The target was a glutathione S-transferase from Pseudomonadota: MILHDLSAGMHPRRVRIFMAEKGISIERREVDAAGGANALPDFLRLNPLGKLPVLELDDGSAIAESLAICRYLEALHPQPPLMGQTPQGSAHIEMWTLRMDHELSQPIALAFVHSSDFYRGRVEQVPEVAGWARNRALQTMAWLDGELAERSHIAGDDYTLADIVAQCACVLGKAVGLRIPPEMTNLSRWFAQVSARPTARA

The starting binder was a nanobody: EVKLVESGGGLVQPGGSLRLSCAASGFDVGDAIVGWYRQTPGKQRDLVADIIFEAFINYGDSVKGRFTISRDNTKNTVYLQMNSLKPEDTAVYYCAADNLFDDDDEYWGQGTQVTVSS

Predicted structure:
């Protein structure tokens, strides 16, 4: 298998951390997204949306979407469990994973797309959208700070894919001028805890 | 202990060039947002350029096309190549680092003076 990667990207980093937590080693190939390699026919055959990451299987088929890749890898390598072990436990973790993806990652990604020099000239950037998106992310952080008053991790007591998604979002948030406010002491404690894991640097 | 040391400032004529260096110790520059800011007396520090990982670079509008930020991980150093310098570029230039994997405040260097005058 081959993981097509963008080292700077928030979504590929989810897969790298997930693999590191499982002790999985897959050949990684960096895609020159800055030079437009992800828009060329050879890459679009793997993912017609031109997005990273992509897991290429040995038969030449491909799995796109970071969370789908993680689900595939969980099925292959169930230990340590990052996505639950029972129907209710797995649904609960997926609910929180999707909440982090939709309510935290997506606003931060939207702010990045509309404000970064990386996307200048590639999309029509609207500065007001970046501002609105940063405020939405901050509202999610405030809500999440309250949720973490009663538990150590995003979905409960255990480290899961939900924590990986949220931590990757917070890291990209720094690139859009969005730091965890110091009064959000529970979120800050959680971020310090999950970022201290050796796998956070995968 | 985190430390940032700027060098390469000085006096230069308009149209000239300078290369600033920010040598980091106590952390890997690849694990941080590292950037250059500048300040004139009585004003706030303005972003000149920053770099996140290898791929995400931002420039202030007034320097784009004239300044280039780069990073050398083997020397743990970030550079600012400043070309076509103007009197308006006169400022103290600061290096700052914001670790991606903690929630600590940014670290700042002591600054290096750049003066552009005839």
């Amino acid at each position: 298998m081959i993981l097509h990667d963008l080292s700077a990207g928030m979504h590929p980093r989810r897969v790298r951390i997930f693999m590191a937590e499982k002790g999985i080693s897959i050949e990684r190939r960096e895609v020159d997204a800055a030079g437009g390699a992800n828009a060329l026919p050879d890459f679009l055959r793997l993912n017609p949306l031109g997005k990273l990451p992509v897991l290429e299987l040995d038969d030449g088929s491909a799995i796109a979407e970071s969370l789908a890749i993680c689900r595939y890898l969980e099925a292959l390598h169930p230990q340590p469990p990052l996505m639950g072990q029972t129907p209710q436990g797995s649904a609960h973790i997926e609910m929180w994973t999707l909440r982090m993806d939709h309510e935290l990652s997506q606003p931060i990604a939207l702010a990045f797309v509309h404000s970064s020099d990386f996307y200048r000239g590639r999309v029509e950037q609207v500065p007001e959208v970046a501002g609105w998106a940063r405020n939405r992310a901050l509202q999610t952080m405030a809500w999440l700070d309250g949720e973490l008053a009663e538990r150590s991790h995003i979905a409960g007591d255990d480290y899961t894919l939900a924590d990986i998604v949220a931590q990757c979002a917070c890291v990209l948030g720094k690139a859009v001028g969005l730091r965890i406010p110091p009064e959000m002491t529970n979120l800050s404690r959680w971020f310090a805890q999950v970022s201290a894991r050796p796998t956070a640097r995968a | 202990e985190v430390k940032l040391v700027e060098s390469g400032g000085g006096l230069v004529q308009p149209g000239g060039s300078l290369r600033l260096s920010c040598a980091a110790s106590g952390f890997d520059v690849g694990d941080a947002i590292v950037g250059w800011y500048r300040q004139t007396p009585g004003k706030q520090r303005d972003l000149v350029a920053d770099i996140i990982f290898e791929a995400f670079i931002n420039y202030g509008d007034s320097v784009k096309g004239r300044f280039t930020i780069s990073r050398d991980n083997t020397k743990n150093t970030v550079y600012l190549q400043m070309n076509s310098l103007k009197p308006e570029d006169t400022a103290v230039y600061y290096c700052a680092a914001d670790n991606l994997f903690d929630d600590d405040d940014e670290y700042w260097g002591q600054g290096t003076q750049v003066t552009v005058s005839s």

Residues are numbered sequentially along each chain, not by an antibody scheme. The nanobody's CDR2 loop lay against target Ala8, Phe112, Phe118 and Ala175 and hydrogen-bonded to Asp117. Its acidic CDR3 covered target Val171 and the basic Lys174, Arg179 and Arg201, with help from CDR1. All structures and outcomes here were computed by a predictive model, and none was confirmed experimentally. Each candidate was built on the current lead, initially the starting design.

The first candidate, F101Y with D104N, left predicted binding essentially unchanged, and neither replacement was kept. Binder Tyr101 rested against target Arg201 as phenylalanine had. Binder position 104 bonded to target Arg179 through its backbone, which may explain why its charge was dispensable.

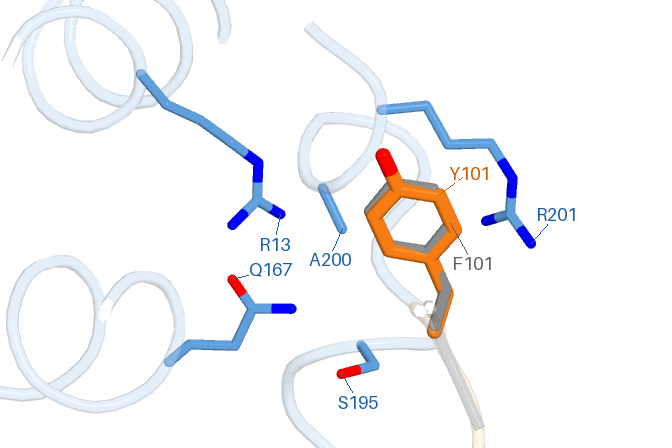
F101Y is shown near target Arg13 and Arg201, with the old side chain gray, the new one orange and target residues blue. Only one of the repeated predictions is pictured each time, with dashes for its possible hydrogen bonds; the discussion ignores those that don't recur across predictions.

Combining I52P, Y59I and D98F was predicted to be severely damaging, and the candidate was dropped. The original residues had contacted target Ala175, Asp117, and the Lys174 and Arg179 pair, respectively. No reliable binding geometry emerged. Losing the salt bridges of binder Asp98 is a plausible cause, although proline could also have distorted CDR2.

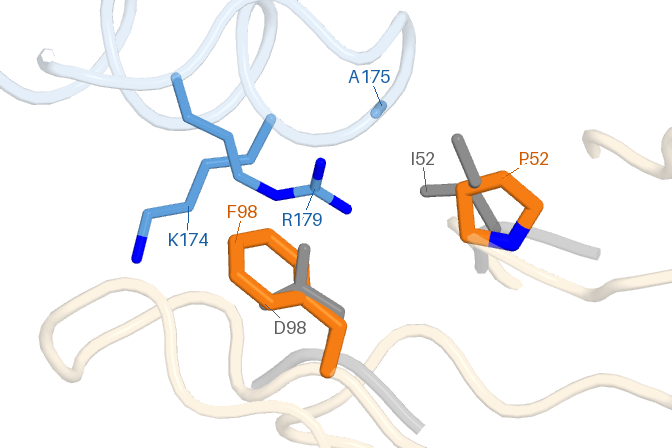
D98F and I52P are shown with target Lys174, Ala175 and Arg179.

With L100D and F101I, computed binding went down sharply, so the current lead stood. Binder Leu100 had covered target Val171, and Phe101 had lain against target Arg201. The new complex was too uncertain to interpret, but placing a carboxylate against a nonpolar surface is generally costly.

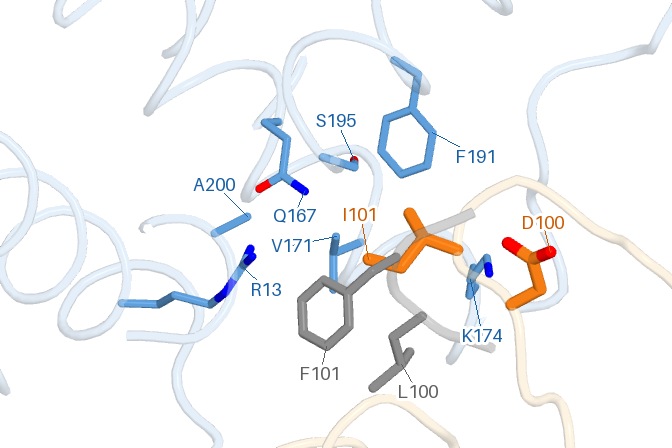
L100D and F101I are shown with target Arg13, Val171 and Lys174.

The candidate carrying D31A, N58K and F101H was strongly disfavored by the calculation and discarded. Alanine could not preserve the salt bridge to target Arg201, while the other replacements altered a hydrogen-bond partner of target Asp117 and the ring beside Arg201. The nanobody could not be placed with confidence, and no single replacement could be blamed.

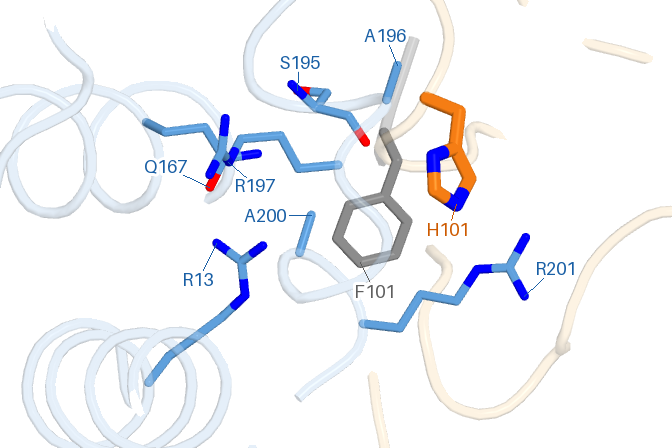
F101H is shown among target Arg13, Ala200 and Arg201.

I52M, I57R and D105W were predicted to be tolerated, but were not adopted. Binder Met52 reached target Val171 as well as Ala175, while positions 57 and 105 stayed peripheral. Binder Asp103 took over the salt bridge to target Lys174 from Asp98, and hydrogen bonds to target Ser188 and Arg179 disappeared. Gains and losses may have cancelled.

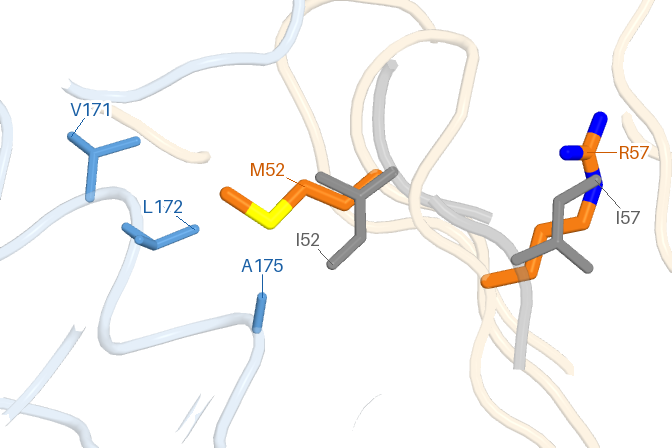
I52M and I57R are shown with target Val171, Leu172 and Ala175.

L100K with D105E reduced predicted binding and was set aside. Binder Lys100 still lay on target Val171, but brought a positive charge close to target Arg13, suggesting repulsion. Binder Glu105 made no stable contact, and the hydrogen bond to target Ser188 was lost, although some packing was gained elsewhere.

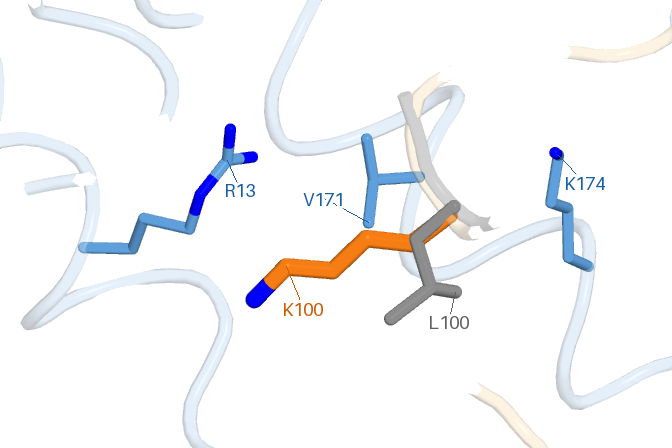
L100K is shown with target Arg13, Val171 and Lys174.

The pairing of D31N and N58P was far inferior by the score and was not kept. It gave no trustworthy arrangement to inspect. Binder Asn31 lacked the charge that had paired with target Arg201, and Pro58 could not donate a hydrogen bond to the backbone of target Asp117. Either loss could have mattered.

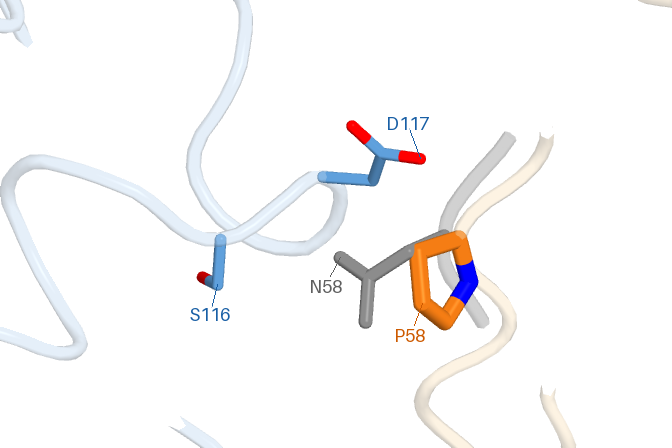
N58P is shown beside target Ser116 and Asp117.

After I52F, Y59L and D103E, predicted binding was about the same, and the current lead remained. Binder Phe52 added contact with target Phe112, and Glu103 exchanged the hydrogen bond to target Ser188 for contacts with Arg179, Ile180 and Phe191. Binder Leu59 kept its backbone bond to target Asp117, which evidently did not require tyrosine.

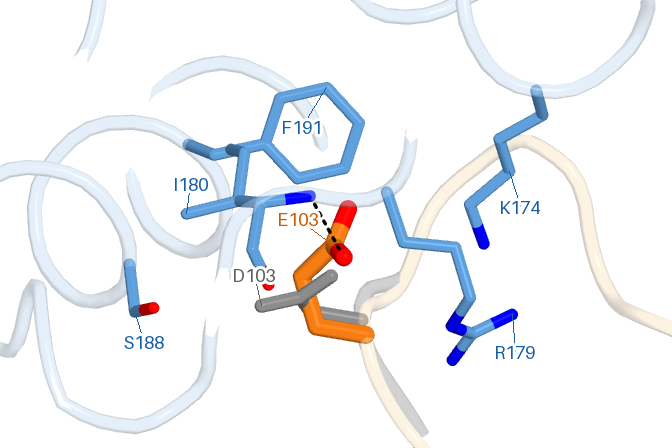
D103E is shown with target Arg179, Ile180, Ser188 and Phe191.

F53W with D103L was neutral in the calculation and was not carried forward. The larger ring at binder position 53 reached target Val171 in addition to Ala8. Binder Leu103 gave up hydrogen bonding to lie against target Ile180, Ser188 and Phe191, suggesting that this patch accepted a nonpolar partner.

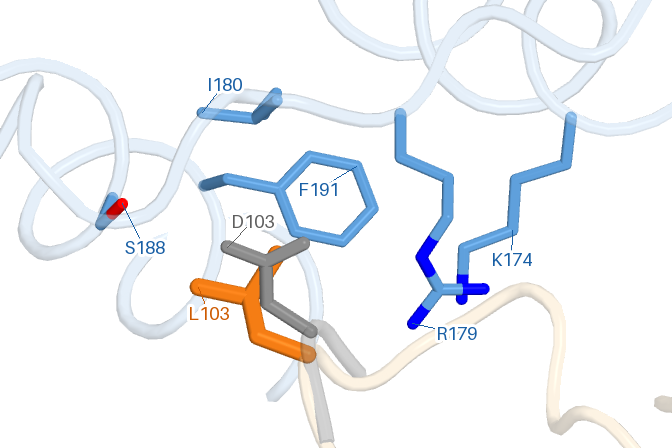
D103L is shown with target Ile180, Ser188 and Phe191.

Computed binding held steady with I57P and D102T, leaving the current lead in place. Binder position 57 only grazed the target before and after. Binder Thr102 retained the backbone hydrogen bond to target Lys174, so an acidic side chain appeared unnecessary there.

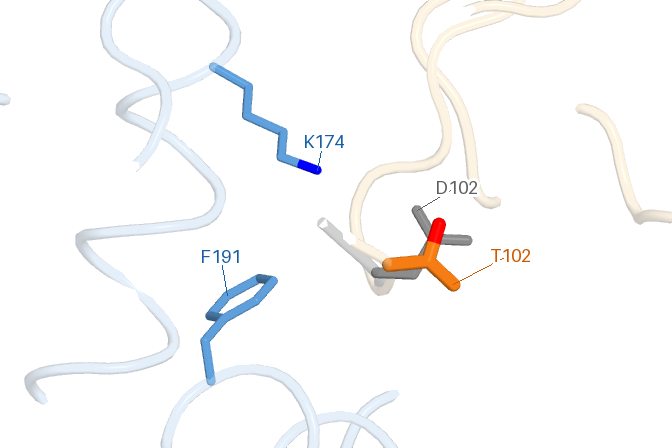
D102T is shown near target Lys174 and Phe191.

Y59W and L100N together greatly reduced predicted binding and were rejected. The original residues had contacted target Asp117 and Val171, respectively, and the candidate had no dependable docked structure. A polar amide probably suited Val171 less than leucine did, though the bulky tryptophan may have contributed.

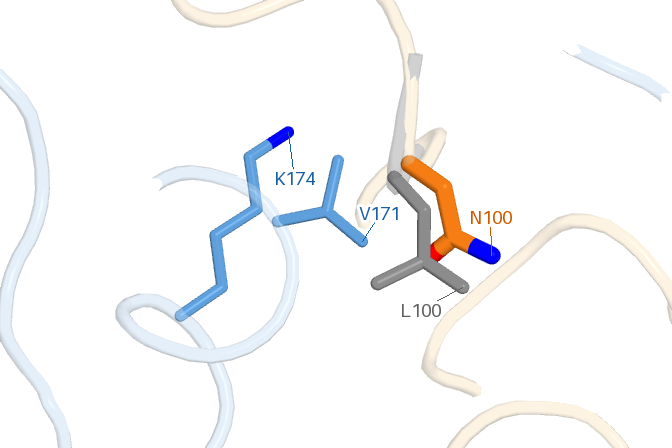
L100N is shown beside target Val171 and Lys174.

The calculation heavily disfavored F56N, N58R and D102E, which were also left behind. Binder Phe56 had nestled among target Ala8, Phe112 and Phe118, whereas asparagine only brushed the first two. Binder Arg58 lost the hydrogen bond to target Asp117, and Ile52 came away from target Ala175. Since binder Glu102 kept its backbone bond, CDR2 was the likelier source of the damage.

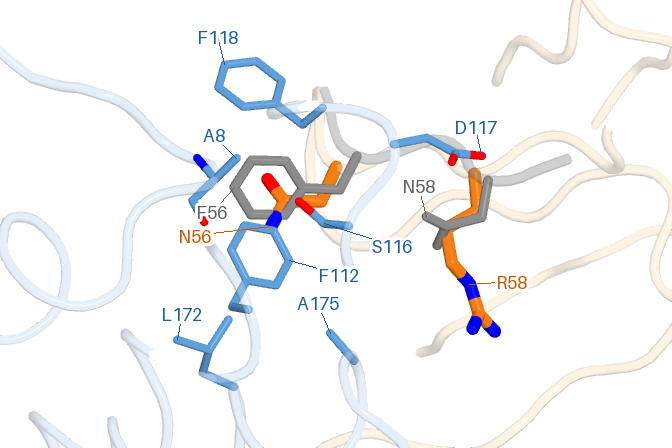
F56N and N58R are shown with target Ala8, Phe112, Asp117 and Phe118.

E54D, N99L and E106I improved predicted binding, and this candidate became the current lead. Binder position 54 still had no stable contact, Leu99 kept the backbone bond to target Lys174, and Ile106 just reached target Arg179. These contacts did not explain the gain.

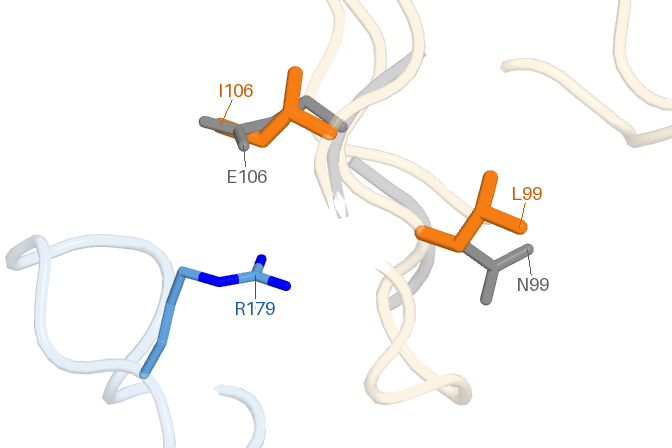
N99L and E106I are shown with target Arg179.

Adding F101Y and D103V was predicted to be advantageous, and both joined the current lead. Binder Tyr101 lay against target Val171 and Arg201, without the Arg13 contact that phenylalanine had made in the preceding lead. Binder Val103 replaced a hydrogen bond to target Ser188 with packing against Ser188 and Phe191. A compact nonpolar group may have fitted that patch well, but neither replacement was tested alone.

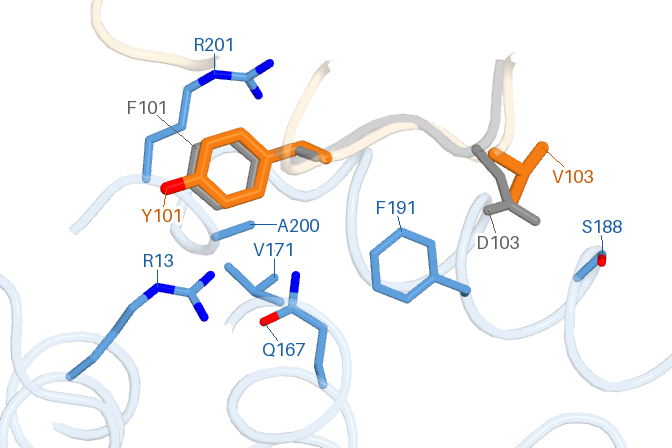
F101Y and D103V are shown with target Val171, Ser188, Phe191 and Arg201.

With F53G and A55P, computed binding went up, and both were retained. Glycine at binder position 53 surrendered most of the contact with target Ala8. However, binder Pro55 settled against target Leu6, Ala34 and Phe118, where alanine had only skimmed the surface. Binder Phe56 also gained target Leu6, and Asp105 formed a salt bridge with target Arg179. Glycine and proline may together have reshaped the CDR2 turn for a closer fit.

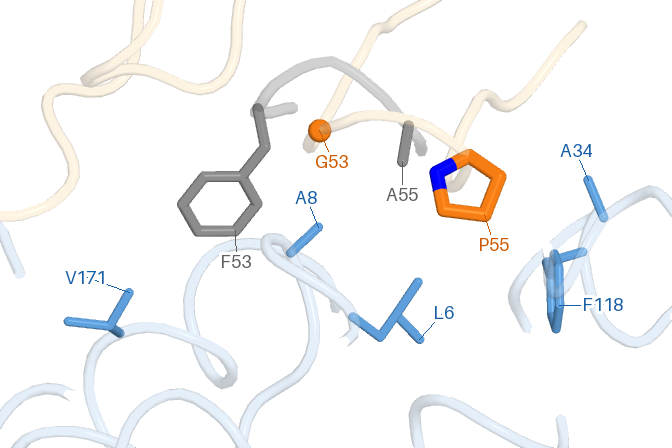
F53G and A55P are shown with target Leu6, Ala8, Ala34 and Phe118.

D31W with Y101K was much inferior by the score and was dropped. Binder Trp31 touched target Ala200 and Arg201 but gave up the salt bridge. Binder Lys101 left the site that tyrosine by then occupied among target Arg13, Val171 and Arg201, perhaps repelled by the arginines. Binder Asp28 picked up a salt bridge to target Arg201, while Asp105 lost its bridge to target Arg179.

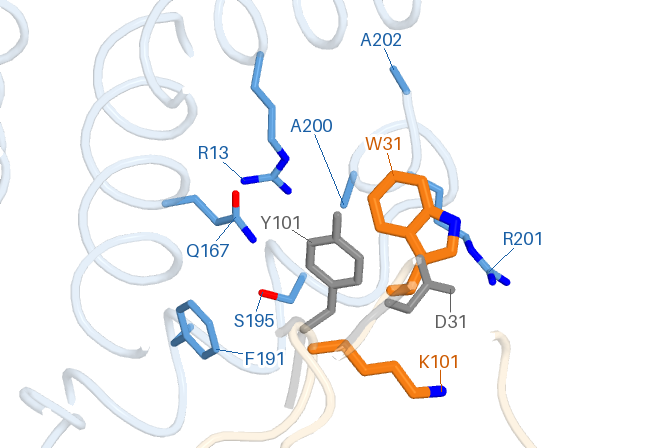
D31W and Y101K are shown with target Arg13, Ala200 and Arg201.

I57P, D105P and I106P were predicted to be highly damaging, and the current lead stayed. Binder Pro105 lost the salt bridge to target Arg179, while binder Phe56 and Asp98 lost packing against target Leu6 and Lys174, respectively. I57P and other replacements at position 105 had been tolerated earlier, so the adjacent prolines may have strained CDR3.

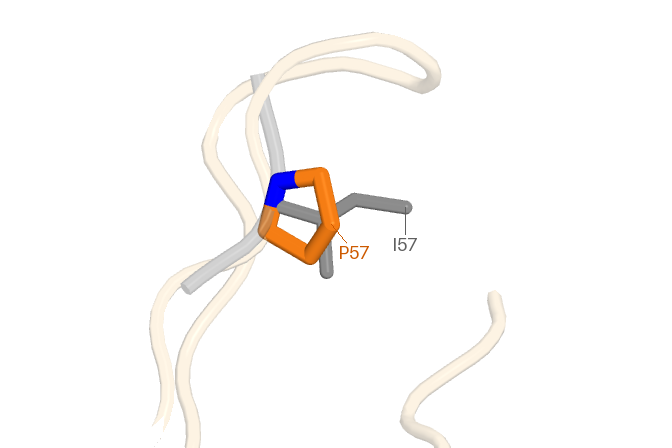
I57P is shown with no target residue close enough to be drawn.

The best design overall carried F53G, E54D, A55P, N99L, F101Y, D103V and E106I. Its interface was modelled with confidence, and its predicted binding was greatly improved over the start.

Its sequence was: EVKLVESGGGLVQPGGSLRLSCAASGFDVGDAIVGWYRQTPGKQRDLVADIIGDPFINYGDSVKGRFTISRDNTKNTVYLQMNSLKPEDTAVYYCAADLLYDVDDIYWGQGTQVTVSS

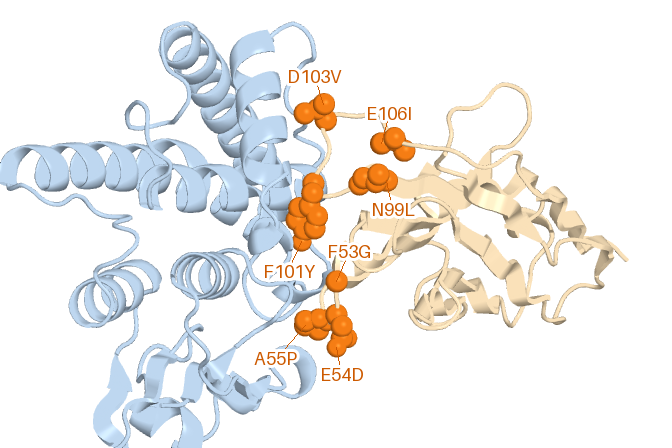
The final complex is shown with the target pale blue, the binder pale orange and side chains that differ from the start as orange spheres.

For this target, the predictions favored nonpolar packing bordered by complementary charges. In CDR2, that meant an aromatic Phe56 against target Leu6, Ala8, Phe112 and Phe118, a hydrophobic residue at binder position 52, and the Gly53 and Pro55 pair. In CDR3, it meant Leu100 over target Val171, an aromatic ring at position 101 beside target Arg13 and Arg201, and possibly a small nonpolar residue at position 103 against target Phe191.

The favored designs also kept binder Asp31 paired with target Arg201, binder Asp98 with target Lys174 and Arg179, and binder Asn58 and Lys64 with target Asp117. Binder positions 59, 99, 102 and 104 bonded through their backbones and accepted some side-chain changes. The calculations argued against polar or charged residues at binder position 100, lysine at 101, loss of the ring at 56, removal of Asp31, Asn58 or Asp98, and consecutive prolines at 105 and 106, although each of these warnings came from replacements made in combination.